The target was the subtilin biosynthesis sensor protein SpaK, from Eubacteriales.

Target sequence: MNFRTVDEFENFDFNEAHIGGIEVKSGHVFLYLDNVMISAKNSCNRDIREMRTNELVLKLQDGQITSFVKGGVKVYNADGVFQREIPDEIIPAEKYEETFEMLFDKYMLEAGIKKNDETAENIYEFEIEYEEFSYLLVVKAAHDVEEWDKFMNK

Starting minibinder sequence: RDRRIVRAFGLVGPALLARAARVLRDVGPPLSLVILRSDDADGSDDAPFLAVLAAALRELRPGQRSSYAVPHPRTGRLRRIDVRSLVDN

A model of the two together, with the target as the first chain:
């Protein structure tokens, strides 16, 4: 990889990124992402504008998955009248790999980080679209590492 | 701070996006995000969809997120509203 940053998660825009893969390997959580925007504030970005990349590897060092949920939805009819609620479904750890495989070629709706200055551990949240549902993957890790090969114009 | 953000995915038309942004401005809490998702284009009566959005925003609490599905009245395809507080718990 030609470029590498540590703890610059907030200098990337993961909205509408495509999921090339998600895996837990060697005690880390990896997300493989296409169509990621890179802020001009990124330490490797020497342009004065936001750039784009494909095949970005996001590594959450020693990441622990603390929650993986298939999000429920409140269903209305075409007249705007409530019909029913489909509840949240907790994804058990033995189903993680299978669920990651289902999320291939889906896209990110939202990604975020919540920092805890006292414990030096961050909470990373990834909301991924799957058909009429979305999945929320929550990972606790001390560091995020981003690696990619090139900058492309948006 | 005041950040009220509307984002659109899929085939959300510009008229619906503009009207949703107006609803968010009028009723949304100051730190909120709305995500609209649709498989089909615009052009129909959006009043029921916007009413669900308005109700969702009025009920939104700090740290909360919720998802809503409202079928398009012409096609029956599900149109989605996700609301999220940008306030940490």
């Amino acid at each position: 990889m030609n470029f590498r940053t540590v703890d610059e998660f907030e200098n990337f825009d993961f909205n509408e990124a495509h999921i090339g893969g998600i895996e837990v390997k060697s005690g880390h959580v990896f997300l493989y992402l296409d169509n990621v925007m890179i802020s001009a504030k990124n330490s490797c970005n020497r342009d004065i504008r936001e750039m784009r990349t494909n095949e970005l590897v996001l590594k959450l060092q020693d990441g622990q998955i603390t929650s993986f949920v298939k999000g429920g939805v409140k269903v209305y009819n075409a007249d705007g009248v409530f019909q029913r609620e489909i509840p949240d479904e907790i994804i058990p750890a033995e189903k993680y790999e299978e669920t990651f495989e289902m999320l291939f070629d889906k896209y990110m709706l939202e990604a975020g980080i919540k920092k805890n200055d006292e414990t030096a551990e961050n909470i990373y949240e990834f909301e991924i679209e799957y058909e009429e549902f979305s999945y929320l993957l929550v990972v606790k890790a001390a560091h995020d590492v981003e690696e990619w090969d090139k900058f492309m114009n948006k | 701070r005041d950040r009220r953000i509307v984002r659109a995915f899929g085939l959300v038309g510009p008229a619906l996006l503009a009207r949703a942004a107006r609803v968010l401005r009028d009723v949304g809490p100051p730190l909120s995000l709305v995500i609209l998702r649709s498989d089909d284009a615009d052009g129909s009566d959006d009043a029921p969809f916007l009413a669900v959005l308005a109700a969702a925003l009025r009920e939104l609490r700090p740290g909360q997120r919720s998802s809503y599905a409202v079928p398009h009245p012409r096609t029956g395809r599900l149109r989605r509203i996700d609301v999220r507080s940008l306030v940490d718990n």

All structures and outcomes described here were computational predictions, not measurements.

## Candidate 1: Val12 to Phe

Val12 sat in a binder loop and made no lasting contact with the target. For the Phe variant, predicted affinity fell relative to the starting design, which remained the current lead. Phe12 found no partner either, so the contacts did not explain the loss.

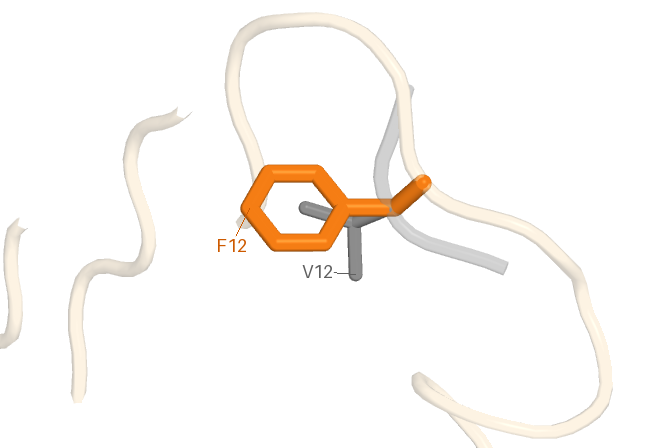
Val12 to Phe, with the old side chain gray and the new one orange; target residues, blue in close-ups, are too distant to appear here. Throughout, dashed lines are the polar contacts of just the one model drawn; a bond that most other predictions lack is treated as absent in the text.

## Candidate 2: Arg84 to Asp

Arg84, on the binder's fourth strand, formed salt bridges with the target's Glu110 and Glu125. Per the model, binding after the change to Asp moved sharply downward from the current lead. The variant could not be placed reliably on the target. A negative charge facing these glutamates probably turned attraction into repulsion.

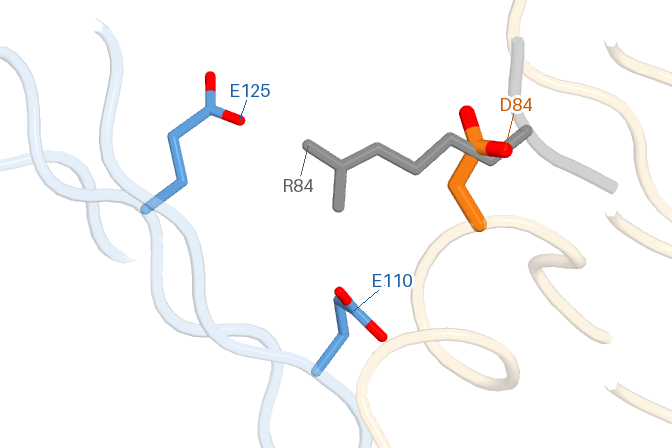
Arg84 to Asp, laid onto the earlier design's pose, with target Glu110 and Glu125.

## Candidate 3: Arg65 to Asn

On the binder's third strand, Arg65 paired with the target's Glu125 and Glu127 and rested against its Leu136. With the current lead as the baseline, Asn greatly lowered predicted affinity. No dependable binding arrangement emerged. Short, neutral Asn likely could replace neither the reach of Arg nor its charged guanidinium group.

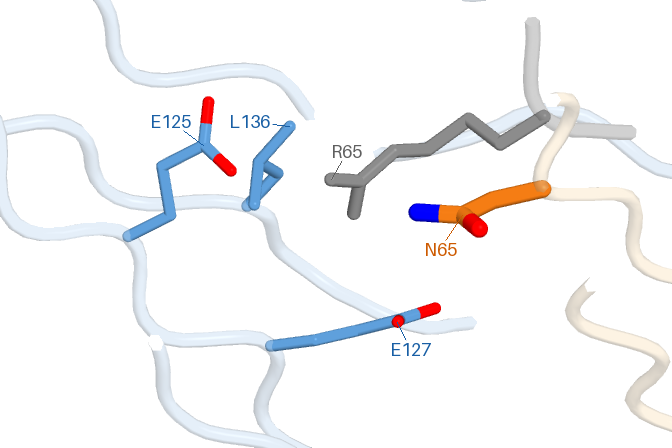
Arg65 to Asn, with target Glu125, Glu127 and Leu136.

## Candidate 4: Asp82 to Ile

Asp82, on the binder's fourth strand, lay close to the target's Glu127, which was also negatively charged. The modeled complex suggested that Ile tightened binding, and this candidate became the current lead.

Ile82 lightly brushed the target's Leu109, Glu127 and Ser134. Elsewhere, binder Arg37 and Val70 lost their packing against target Leu109 and Tyr76, respectively, and binder Arg65 lost its salt bridge to target Glu125. Relief of charge repulsion, perhaps with a little new packing, apparently outweighed those losses.

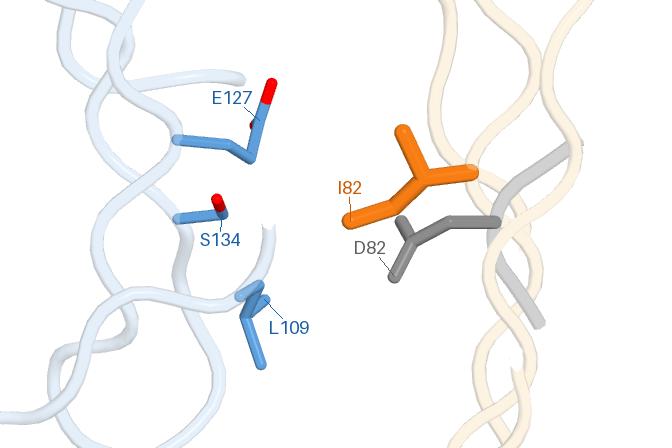
Asp82 to Ile, with target Leu109, Glu127 and Ser134.

## Candidate 5: Arg65 to Lys

In the new lead, the binder's Arg65 lay against the target's Glu127 and formed a salt bridge with it. Given Lys at this position, predicted binding dropped. Lys65 kept both interactions, so positive charge alone seemed insufficient. The broad, flat tip of Arg may have offered better hydrogen bonding than the amino group of Lys.

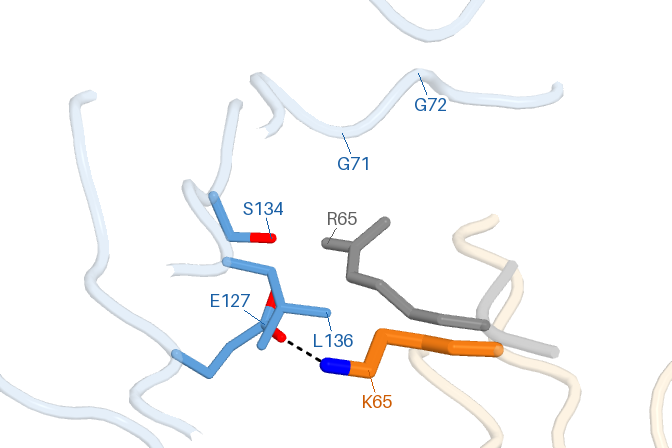
Arg65 to Lys, with target residues including Glu127, Ser134 and Leu136.

## Candidate 6: Val52 to Ala

Val52, in the binder's second helix, nestled against the target's Tyr76 and Gly80. Following the change to Ala, the complex showed severely impaired binding in the prediction. The binder's placement became uncertain. Ala was probably too small to maintain the nonpolar contact with the tyrosine ring and neighboring loop.

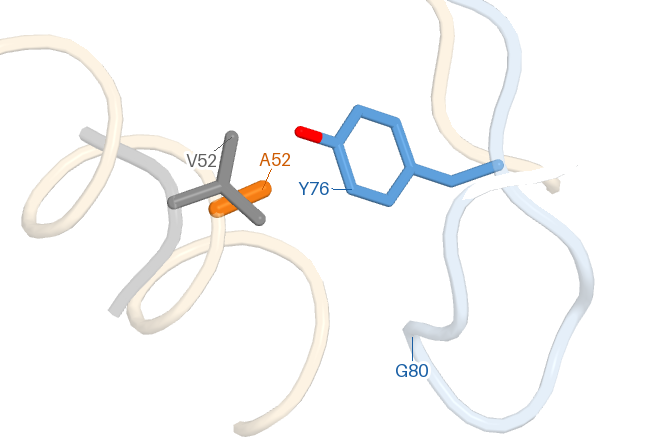
Val52 to Ala, with target Tyr76 and Gly80.

## Candidate 7: Leu86 to Phe

Leu86, in the binder's C-terminal loop, only grazed the target's Lys114. For the Phe variant, computed affinity fell relative to the current lead. Phe86 held no consistent contact with the target. The rigid ring may have fitted less easily, though so faint an original contact explained little.

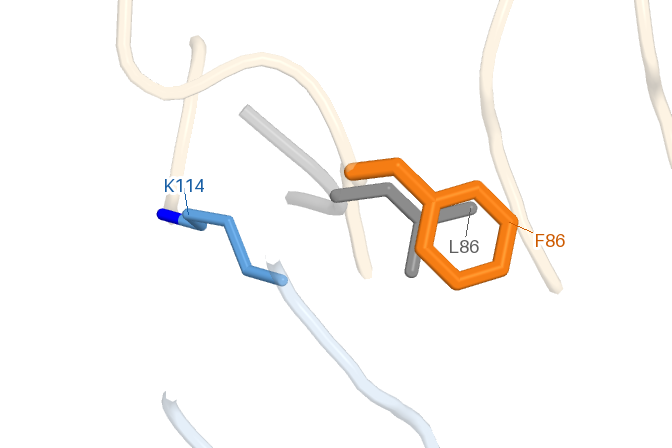
Leu86 to Phe, with target Lys114.

## Candidate 8: Glu59 to Trp

Glu59, in the binder's second helix, was just within reach of the target's Lys74. Per the model, binding with Trp moved steeply downward from the current lead. Trp59 did not settle against the target. The change may have removed a useful attraction to the lysine, or its bulk may have disturbed the helix's packing.

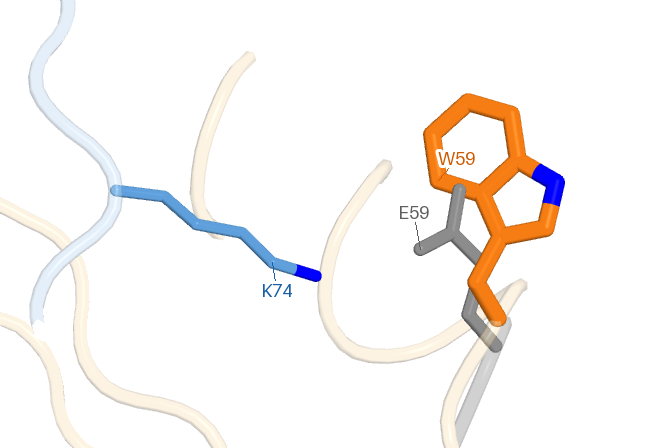
Glu59 to Trp, with target Lys74.

## Candidate 9: Val52 to Tyr

The binder's helical Val52, still in contact with target Tyr76 and Gly80, was this time changed to Tyr. Against the current lead, this lowered predicted affinity by a wide margin. The model gave no trustworthy structure for the complex. Since both smaller Ala and larger Tyr fared badly, the site likely required a nonpolar side chain of about Val's size.

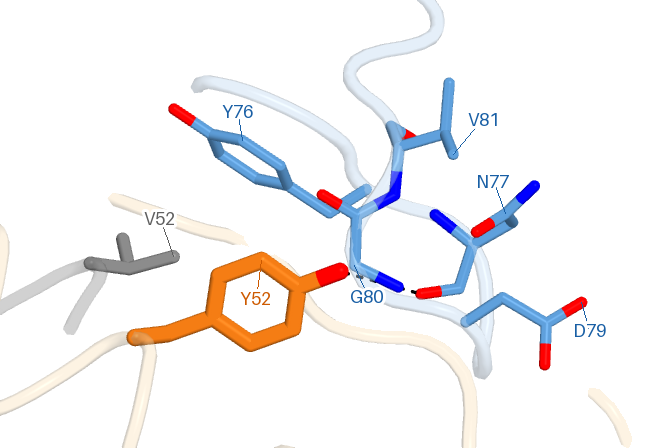
Val52 to Tyr, with target Tyr76, Asn77, Asp79, Gly80 and Val81.

## Candidate 10: Asn89 to Phe

Asn89, at the binder's C-terminus, had no regular partner on the target. The modeled complex suggested that Phe left binding essentially unchanged, and the change was not kept. Phe89 leaned on target Lys114, and binder Arg37 gained packing against target Glu129. Added contacts thus did not guarantee a better prediction.

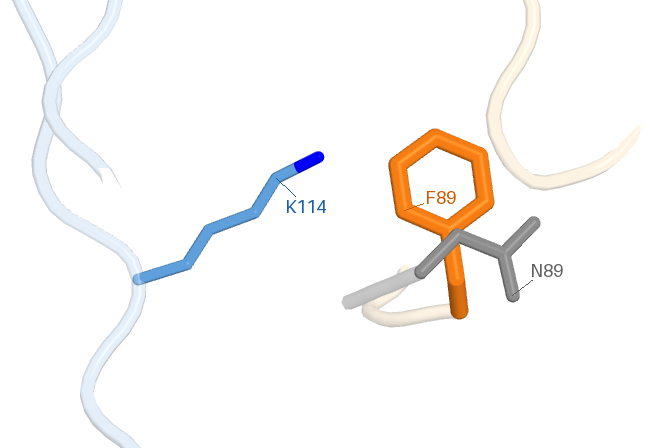
Asn89 to Phe, with target Lys114.

## Candidate 11: Ser85 to Trp

Ser85, on the binder's fourth strand, made glancing contact with the target's Lys114. Given Trp here, predicted binding dropped far below that of the current lead. Trp85 made no persistent target contact. Binder Arg37 gained packing against target Glu129, but binder Arg84 now lay near the similarly charged target Lys114. The bulky ring may have shifted the strand and introduced that repulsion.

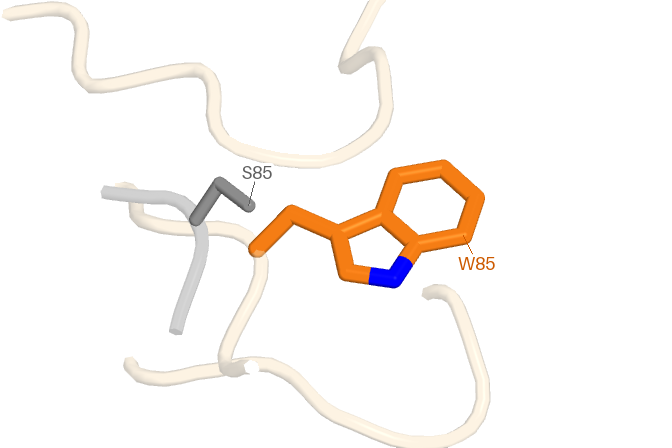
Ser85 to Trp, with no target residue near enough to draw.

## Candidate 12: Asp88 to Glu

Asp88, in the binder's C-terminal loop, rested against the target's Lys114. Following the change to Glu, the complex showed improved predicted binding, and this candidate became the current lead. Glu88 kept the lysine contact, while binder Arg37 gained packing against target Glu129. The extra methylene may have placed the negative charge more comfortably near the lysine, although no salt bridge appeared.

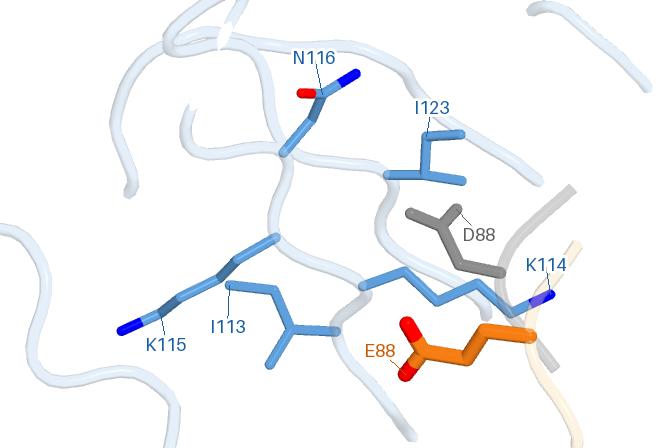
Asp88 to Glu, with target residues including Ile113, Lys114 and Lys115.

## Candidate 13: Gly13 to Pro

Gly13 lay in a binder loop with no sustained target contact. For the Pro variant, predicted affinity rose, making it the current lead. Pro13 did not engage the target either, and binder Pro71 lost a contact with target Ala78, so the contacts did not account for the gain. Pro restricts backbone motion and may have steadied the loop.

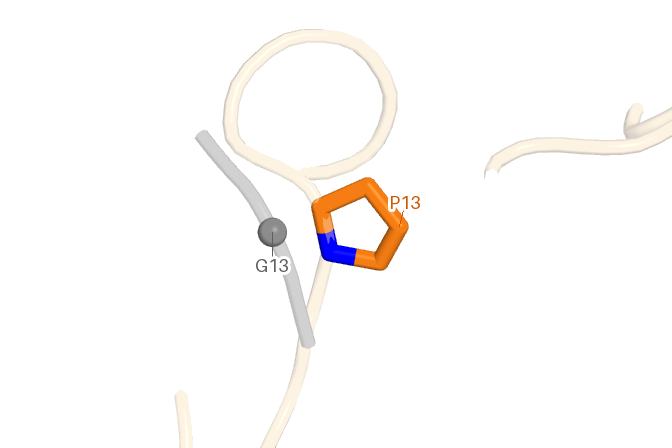
Gly13 to Pro, with no target residue close enough to show.

## Candidate 14: Ala69 to Arg

Ala69, on the binder's third strand, formed backbone hydrogen bonds with the target's Lys74 and Tyr76. Per the model, binding after the change to Arg moved far downward from the current lead.

Arg69 kept those bonds and pressed against target Val73, but it also approached the target's own Arg84. Meanwhile, binder Arg7 lost its hydrogen bond to target Asn15. Repulsion between the neighboring arginines probably contributed to the decline.

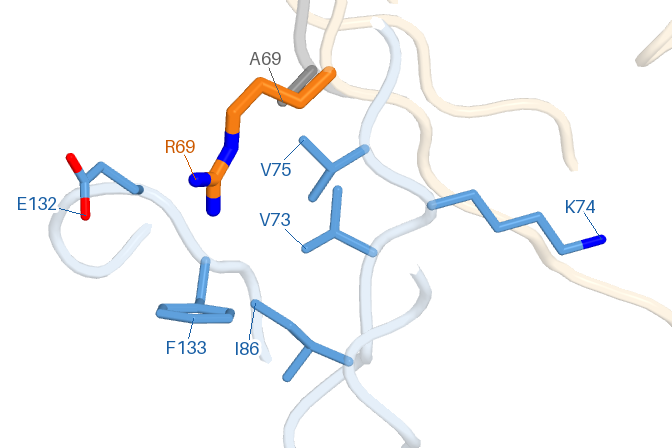
Ala69 to Arg, with target residues including Val73, Lys74 and Val75.

## Candidate 15: Ile82 to Val

By this point Ile82, on the binder's fourth strand, sat against the target's Glu127. With the current lead as the baseline, Val lowered predicted affinity, so Ile stayed. Val82, shorter by a carbon, only skimmed the glutamate. Because both side chains were neutral, the comparison suggested that reach mattered here as well as charge.

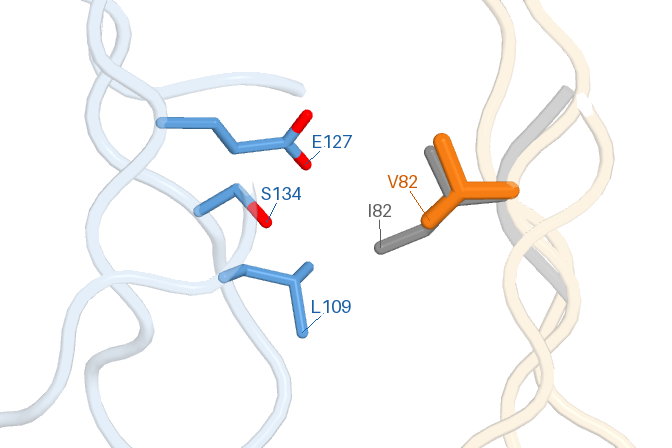
Ile82 to Val, with target Leu109, Glu127 and Ser134.

## What the predictions favored

The best design combined Asp82 to Ile, Asp88 to Glu and Gly13 to Pro. It was predicted to bind far better than the start, with a confidently modeled interface.

Final sequence: RDRRIVRAFGLVPPALLARAARVLRDVGPPLSLVILRSDDADGSDDAPFLAVLAAALRELRPGQRSSYAVPHPRTGRLRRIIVRSLVEN

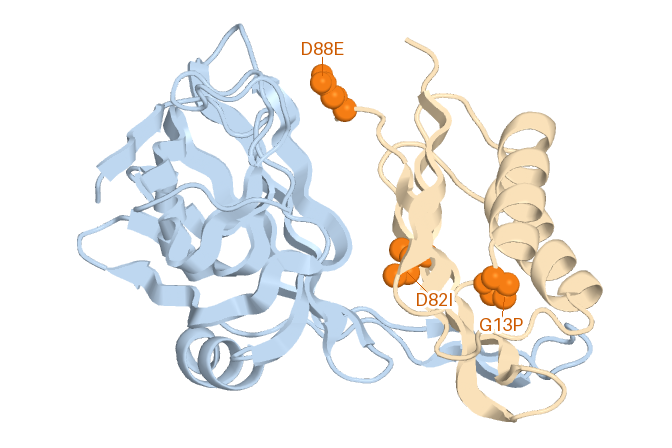
The whole final complex, with the target pale blue, the binder pale orange and side chains that differ from the start as orange spheres.

The predictions favored arginines facing the target's acidic strands. In the final model, binder Arg65 paired with target Glu127 and binder Arg84 with target Glu125, and even Lys fell short at position 65. Binder Arg7, Arg37 and Arg80 also formed salt bridges, though they were never varied. At binder position 82, beside target Glu127, neutral Ile was preferred to acidic Asp or shorter Val.

Along the target's Lys74 and Tyr76, the interface rested on backbone pairing by binder Ser67 and Ala69, with compact, nonpolar Val at binder position 52. Glu was favored at binder positions 59 and 88, near target Lys74 and Lys114, and Pro at loop position 13, away from direct contact.

The predictions argued against bringing like charges together, shrinking or enlarging Val52, and adding aromatic bulk at the margins of the interface, which was neutral at best.